Interface edits in a minibinder against a cyanobacterial STAS/SEC14 domain-containing protein

Target sequence: MIEYRNNPNNNIVEISVEGKITEADFDHVIAQLKADIEKHGKLRILEEIRSFTGIDPIALWKDVRFGFAHVNDFTHAAVVADAKWMRTFAEAVSSVLSVEVKAFEASQIEAARTWLMNI

Starting binder sequence: MTKEERERRIRRFLRQARELAKNGNPTADVYGAYSLMMTRAAEPEDPEMADYLLEVAEKVVEAL

Predicted structure:
């Protein structure tokens, strides 16, 4: 399940993941991301991982294709997760991309929002 | 799975992704690198998740 939140007055979007990511979840989020990119240009994004139990293989492939095609459409990403491996992965991605990625624990979601707001 | 089996499957997966990239699907190299990074991040803390993530990665390259 993926929840998507945007704000018409700024270029910050939020995504919350819980449980399994299906192809339908991913397709819905991508459509909304593309619309917000068209409206605002480059985005700042908060990715909250409340829980992760799995992902449809095709959704992972599409995620990589989308990220590669749109790498210049994001400037900053906050990753909020309790699983240490997710924060480790996020920081590793930051070392090879132009997107500034910062990892936060679940208790720090407001700090993540503040970081994105004050850019 | 054992550490040795995981390493063998990772090598096979990366070979498959590289061949796809050479044969007209350049995103497959990016996919290979991304999936490897994710699997390696999970392995020390959650080896069962690492095994799952590798299985997911393999299913995609086998379908392409």
């Amino acid at each position: 399940m993926i929840e998507y939140r945007n704000n018409p007055n700024n270029n910050i979007v939020e995504i919350s993941v819980e449980g399994k990511i299906t192809e339908a979840d991913f397709d819905h989020v991508i459509a909304q991301l593309k619309a917000d990119i068209e409206k605002h240009g480059k985005l700042r994004i908060l990715e909250e991982i409340r829980s992760f139990t799995g992902i449809d293989p095709i959704a992972l492939w599409k995620d990589v294709r989308f990220g590669f095609a749109h790498v210049n459409d994001f400037t900053h990403a906050a990753v909020v997760a309790d699983a240490k491996w997710m924060r480790t992965f996020a920081e590793a991605v930051s070392s090879v991309l132009s997107v500034e990625v910062k990892a936060f624990e679940a208790s720090q979601i407001e700090a993540a929002r503040t970081w994105l707001m004050n850019i | 799975m054992t550490k040795e089996e995981r390493e063998r499957r990772i090598r096979r997966f990366l070979r498959q992704a590289r061949e796809l990239a050479k044969n007209g699907n350049p995103t497959a190299d990016v996919y290979g690198a991304y999936s490897l990074m994710m699997t390696r991040a999970a392995e020390p803390e959650d080896p069962e998740m690492a095994d799952y993530l590798l299985e997911v990665a393999e299913k995609v390259v086998e379908a392409l």

The target was a STAS/SEC14 domain-containing protein from Cyanobacteriota, or possibly one domain of it. Its site was largely hydrophobic and comprised a loop (Phe52 to Ile55), a helical stretch bearing Pro57, Leu60, Trp61, Val64 and Phe68, and another bearing Trp85, Thr88, Phe89 and Ala92. Target Asp63, Arg65 and Lys84 supplied the charges. The 64-residue binder faced this surface mainly with helices 2 and 3.

All structures and outcomes described here were computed, and none was tested by experiment. Each step was made from, and compared with, the best design so far.

1. Adding A28M to the binder was predicted to tighten binding. In helix 2, alanine had only grazed target Trp61, whereas methionine lay against it, although binder Leu64 lost contact with the same tryptophan. The longer side chain probably covered more of the indole ring. The edit was carried forward.

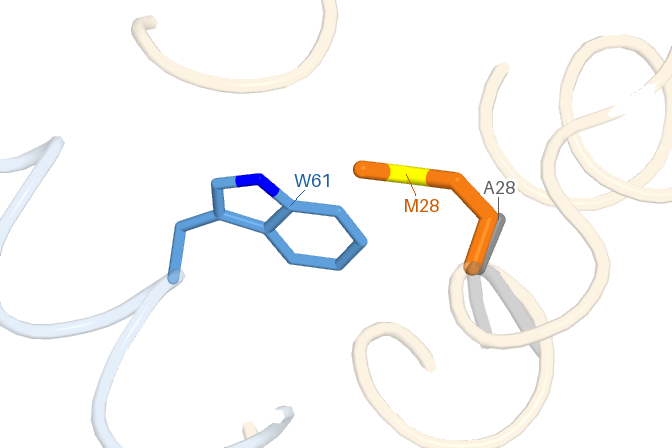
A28M beside target Trp61, with the old side chain in gray, the new one in orange and target residues in blue. The close-ups each come from a single predicted structure, whose polar contacts are dashed; the description keeps to bonds found in a majority of the models.

2. Variant M28E/Y34N/A42S/L53G showed a large loss in computed affinity. Binder Met28 had met target Trp61, and binder Tyr34 had hydrogen-bonded to target Asp63 amid Leu60, Val64 and Phe89. Binder Ala42 and Leu53 had both touched target Trp85. The variant could not be placed reliably, so its contacts were unknown, but polar side chains and glycine plausibly removed too much hydrophobic surface. It was discarded.

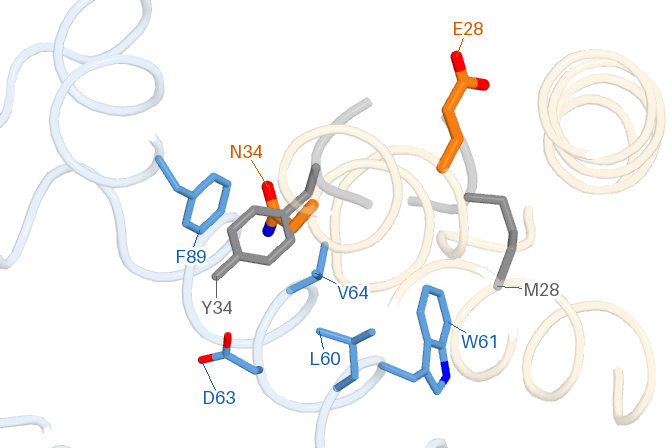
Y34N and M28E, laid onto the earlier design's pose, with target Leu60, Trp61, Asp63, Val64 and Phe89.

3. For N25Q/V30M/Y31F/Y52H, the predicted outcome was a large loss of affinity. The contacts explained little: binder positions 30, 31 and 52 kept their partners, including a hydrogen bond from His52 to the backbone of target Ile55, and Gln25 in the binder loop only brushed target Trp61. Elsewhere, binder Thr27 parted from target Trp61 and Arg65. No single edit could be blamed, and the set was dropped.

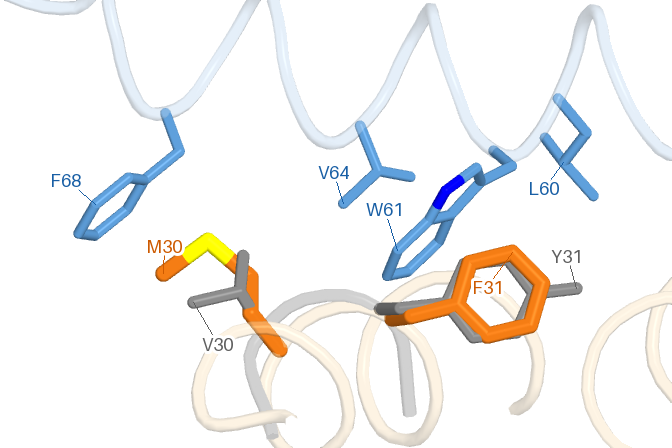
Y31F and V30M with target Leu60, Trp61, Val64 and Phe68.

4. Introducing T27I/M28I/Y34K/V56T was expected to weaken binding greatly. Binder Lys34 formed a salt bridge with target Asp63 but lacked the tyrosine's contact with Leu60. In helix 3, Thr56 kept target Pro57 and gave up Ile55 and Leu60. Both new isoleucines touched target Trp61, and Ile27 added target Phe68. The lost packing may have outweighed the new charge pair, and the variant was set aside.

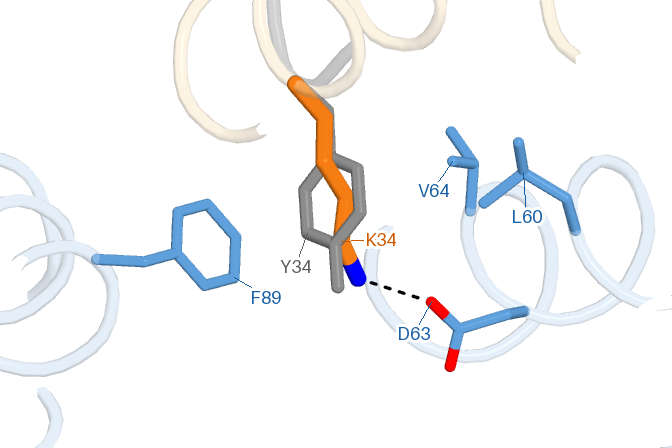
Y34K with target Leu60, Asp63, Val64 and Phe89.

5. Variant N25D/Y31I lost affinity in the prediction. Binder Asp25 gained a salt bridge with target Arg65, but Ile31 fell short of target Leu60, which the tyrosine had reached. Binder Thr27 and Met28 also came away from target Trp61. A salt bridge at the rim was probably a poor exchange for this packing, and neither edit was kept.

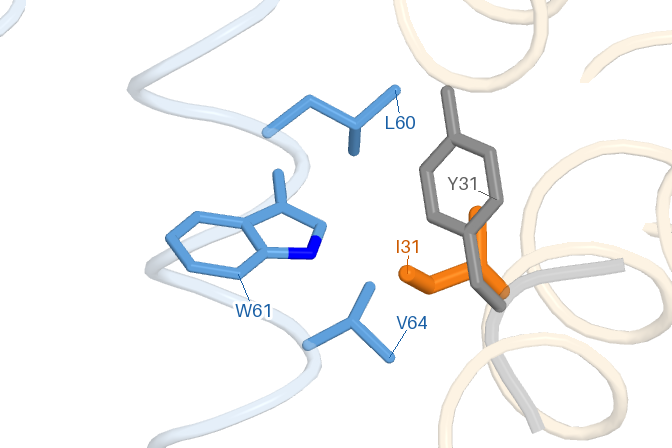
Y31I with target Leu60, Trp61 and Val64.

6. For Y34F/L53W, the computed result was a large drop in affinity. Lacking the hydroxyl, binder Phe34 could not hydrogen-bond to target Asp63, and it also lost target Leu60. Binder Trp53 added target Ile55 and Leu60 to the leucine's partners, while binder Met38 lost target Trp85. The missing bond, crowding by the tryptophan or both could have been responsible. The pair was dropped.

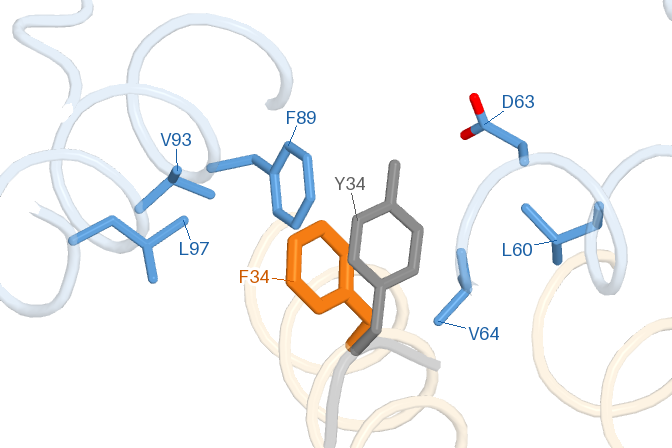
Y34F with target Leu60, Asp63, Val64 and Phe89.

7. Making L53H alone was predicted to weaken binding greatly. Like leucine, this helix 3 histidine lay against target Phe52 and Trp85. With the partners unchanged, the likely cost was placing a polar, differently shaped ring against a nonpolar aromatic patch. Leucine was retained.

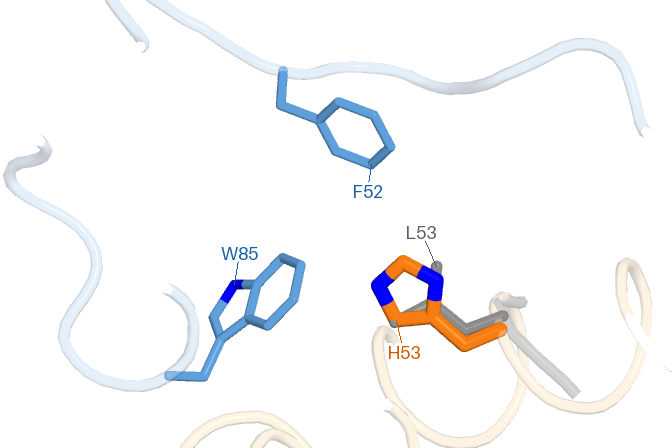
L53H with target Phe52 and Trp85.

8. Variant M37S showed essentially no change in modelled affinity. Serine in helix 2 still touched target Phe89 but no longer reached Ala92 or Val93, and binder Leu64 regained target Trp61. The methionine's outer contacts thus appeared to contribute little. The edit was not adopted.

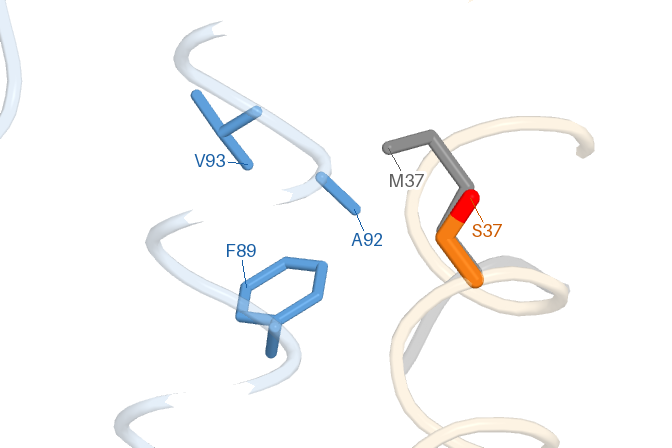
M37S with target Phe89, Ala92 and Val93.

9. For T27L/T39I, the predicted outcome was a gain of affinity. Binder Leu27 kept the threonine's contacts with target Trp61 and Arg65 and extended to Phe68. Position 39, also in helix 2, had no consistent target contact before or after. Extra hydrophobic coverage or a more stable binder helix could have helped, but this step did not separate them. Both edits were carried forward.

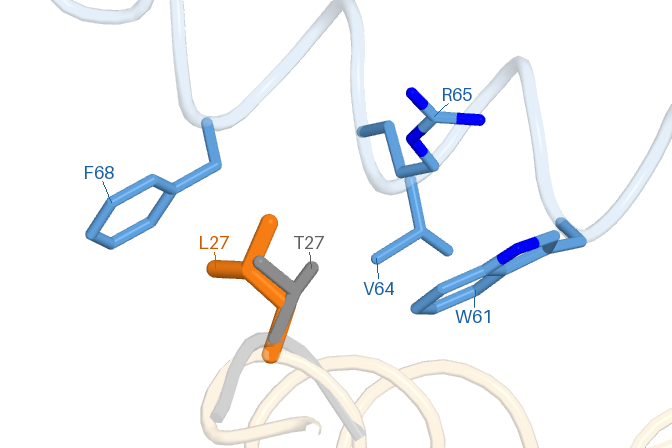
T27L with target Trp61, Val64, Arg65 and Phe68.

10. Adding K59M was expected to leave binding about the same. Lysine and methionine in helix 3 both rested on target Pro57, although binder Val56 lost target Ile55 in the variant. The hydrocarbon part of lysine presumably served as well as methionine, and lysine stayed.

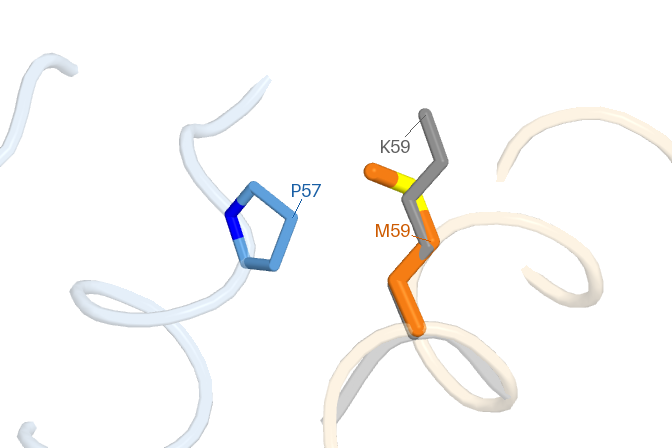
K59M with target Pro57.

11. Variant V56L/L64P showed a loss in computed affinity. Binder Leu56 met the same target residues as valine (Ile55, Pro57 and Leu60), whereas proline at the binder's C terminus gave up target Trp61. Binder Asn25 gained that tryptophan, and binder Met38 lost target Trp85. Either the added bulk or the altered terminus may have disturbed the fit, and neither edit was kept.

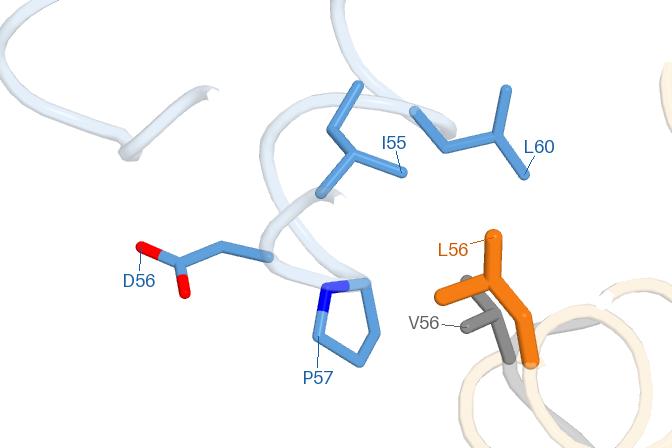
V56L with target Ile55, Asp56, Pro57 and Leu60.

12. For Y31F/M37L/V56T/L64Q, the prediction was a gain of affinity. Binder Phe31 preserved packing with target Leu60, Trp61 and Val64, suggesting that the hydroxyl was dispensable there. Binder Leu37 kept only target Phe89, binder Thr56 kept only target Pro57, and binder Gln64 scarcely reached target Trp61. These sparser contacts did not explain the gain. All four edits were carried forward, including Y31F and V56T, which had belonged to unfavorable combinations in steps 3 and 4.

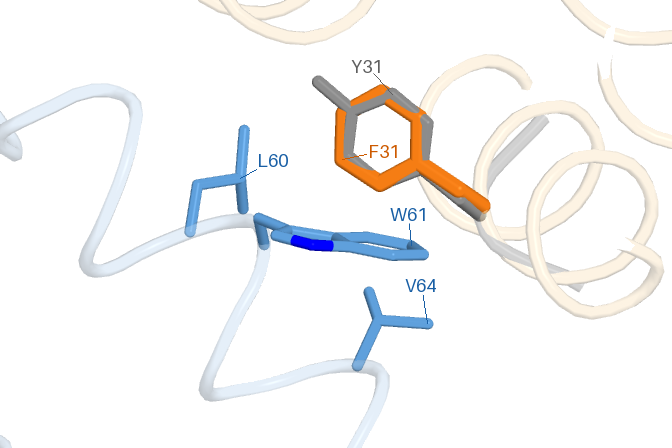
Y31F with target Leu60, Trp61 and Val64.

13. Introducing A17L/Y34E/M38F/Y52E was predicted to make binding much weaker. Binder Glu34 put a negative charge beside target Asp63 and lost target Phe89. Binder Glu52 gave up both the packing on target Gly54 and the backbone hydrogen bond to Ile55. Binder Phe38 traded target Leu60 for Phe52 and Trp85, while Leu17 in helix 1 stayed outside the interface. Charge repulsion and the missing tyrosine contacts were plausible causes, and the variant was discarded.

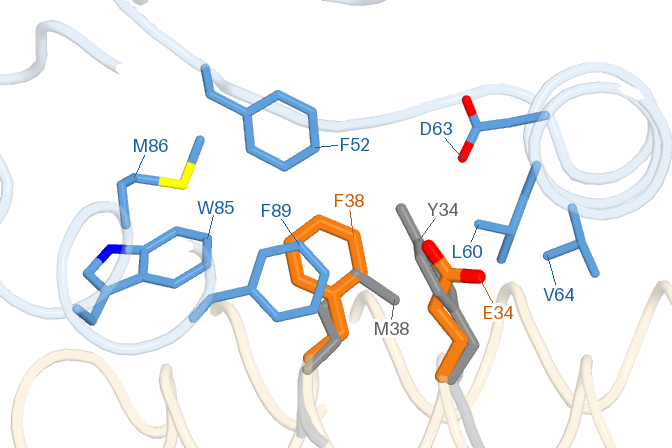
Y34E and M38F with target Phe52, Leu60, Asp63, Val64, Trp85 and Phe89.

14. Variant V30S/F31V/L53I/V60F showed a large loss in modelled affinity. Binder Ser30 lost target Phe68 and hardly reached Val64, binder Val31 lost target Leu60, and binder Ile53 lost target Phe52. The larger binder Phe60 added target Ile58, but this apparently did not offset thinner packing at both ends of the site. The edits were dropped.

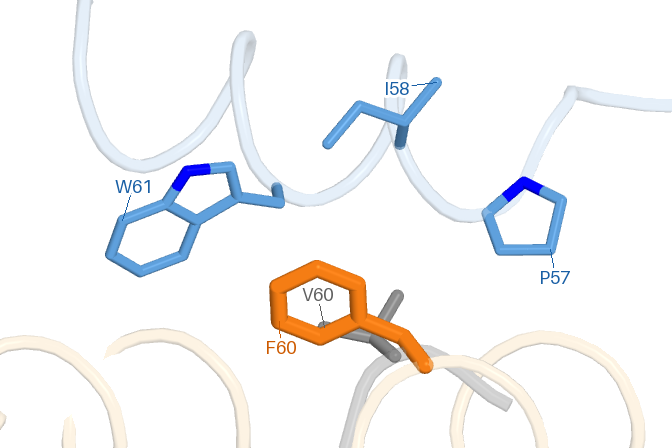
V60F with target Pro57, Ile58 and Trp61.

15. For L27P/M28I/Y34K/T56S, the computed outcome was a steep fall in affinity. Binder Lys34 again paired with target Asp63, this time losing Val64, and binder Ser56 only skimmed the target around Pro57. Binder Pro27 and Ile28 kept their partners, although proline may have strained helix 2. As in step 4, the salt bridge did not rescue the combination, which was set aside.

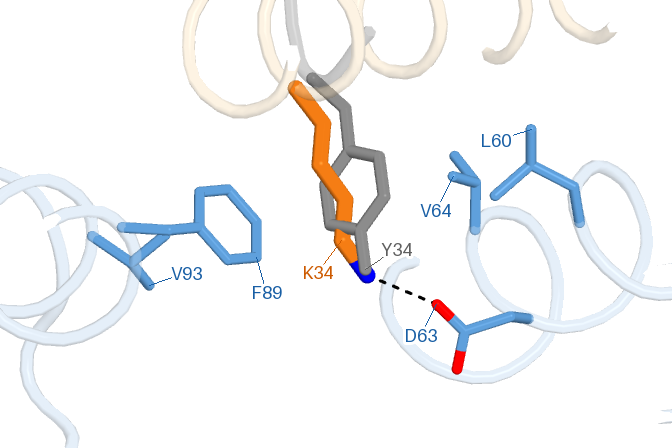
Y34K with target Leu60, Asp63, Val64, Phe89 and Val93.

16. Adding M28L was expected to make little difference to binding. Leucine covered target Trp61 as methionine had, with some reshuffling of neighboring contacts. Either hydrophobic side chain seemed adequate for this ring, and methionine stayed.

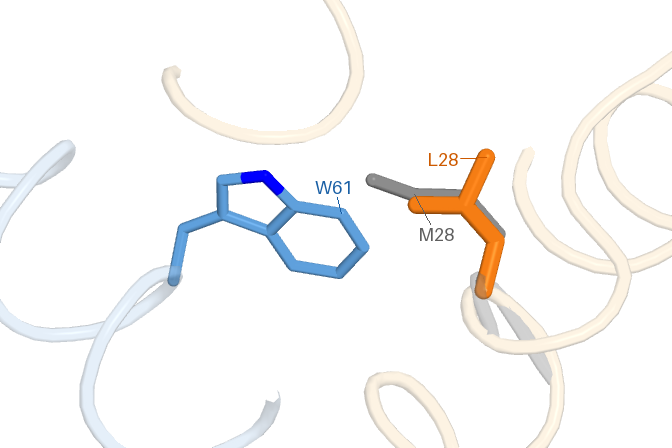
M28L with target Trp61.

17. Variant L37M showed no appreciable change in predicted affinity. The restored methionine reached target Ala92 as well as Phe89, and binder Ala41 gained target Trp85. Together with step 8, this suggested a tolerant position and little role for M37L in step 12. Leucine was retained.

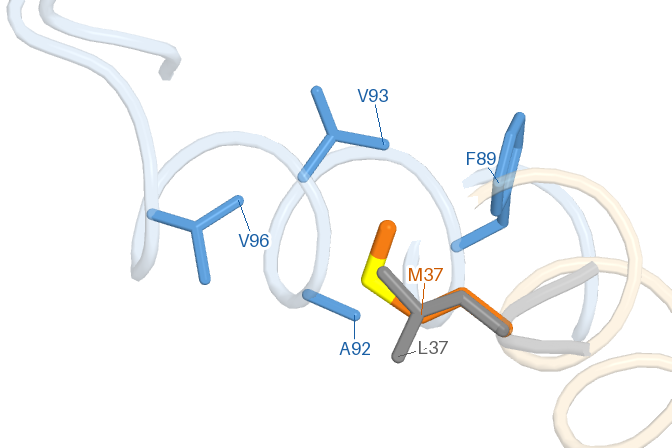
L37M with target Phe89, Ala92, Val93 and Val96.

18. For R8E/L27T, the predicted affinity was about unchanged. Binder Thr27 kept target Trp61 and exchanged Phe68 for Arg65, while position 8 in helix 1 made no lasting target contact. Unless R8E masked a loss, binder Leu27 mattered little in this background, so the gain in step 9 could not safely be assigned to it. The pair was not adopted.

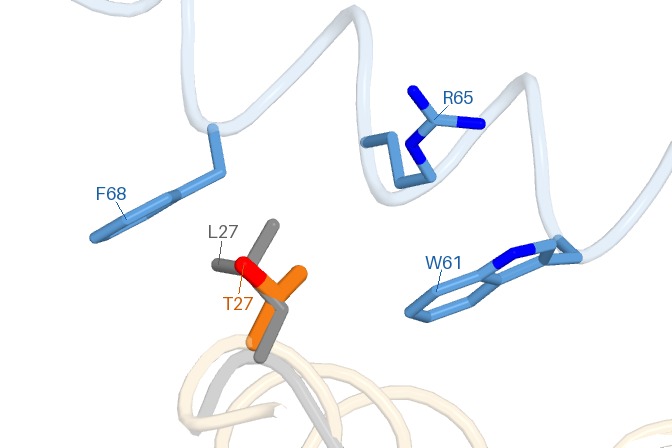
L27T with target Trp61, Arg65 and Phe68.

The best design overall came from step 12 and carried T27L/A28M/Y31F/M37L/T39I/V56T/L64Q. It was predicted to bind far better than the start, and its interface was modelled with confidence.

Final binder sequence: MTKEERERRIRRFLRQARELAKNGNPLMDVFGAYSLLMIRAAEPEDPEMADYLLETAEKVVEAQ

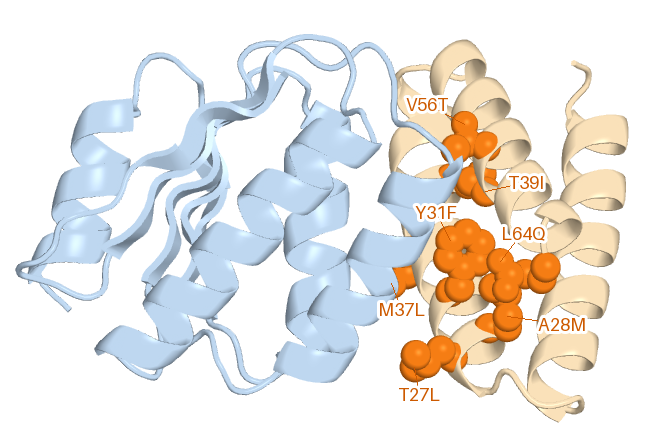
The whole final complex, with the target in pale blue, the binder in pale orange and side chains that differ from the start as orange spheres.

The predictions favored a well-fitted hydrophobic face on helices 2 and 3, with a few precisely placed polar groups. The clearest evidence, from single edits, supported methionine or leucine at binder position 28 against target Trp61, and leucine at binder position 53 against target Phe52 and Trp85. Combined edits pointed less directly to binder Tyr34, which both packed and hydrogen-bonded to target Asp63, and to binder Tyr52 against the target loop. They also suggested keeping an aromatic ring at binder position 31, over target Leu60, Trp61 and Val64, and valine at binder position 30, beside target Phe68. Binder positions 27, 37 and 59 appeared more tolerant.

The predictions disfavored histidine at binder position 53, and every combination that replaced binder Tyr34 or Leu53 or removed the ring at position 31. A negative charge beside target Asp63 also looked best avoided, as did trading hydrophobic packing for a salt bridge.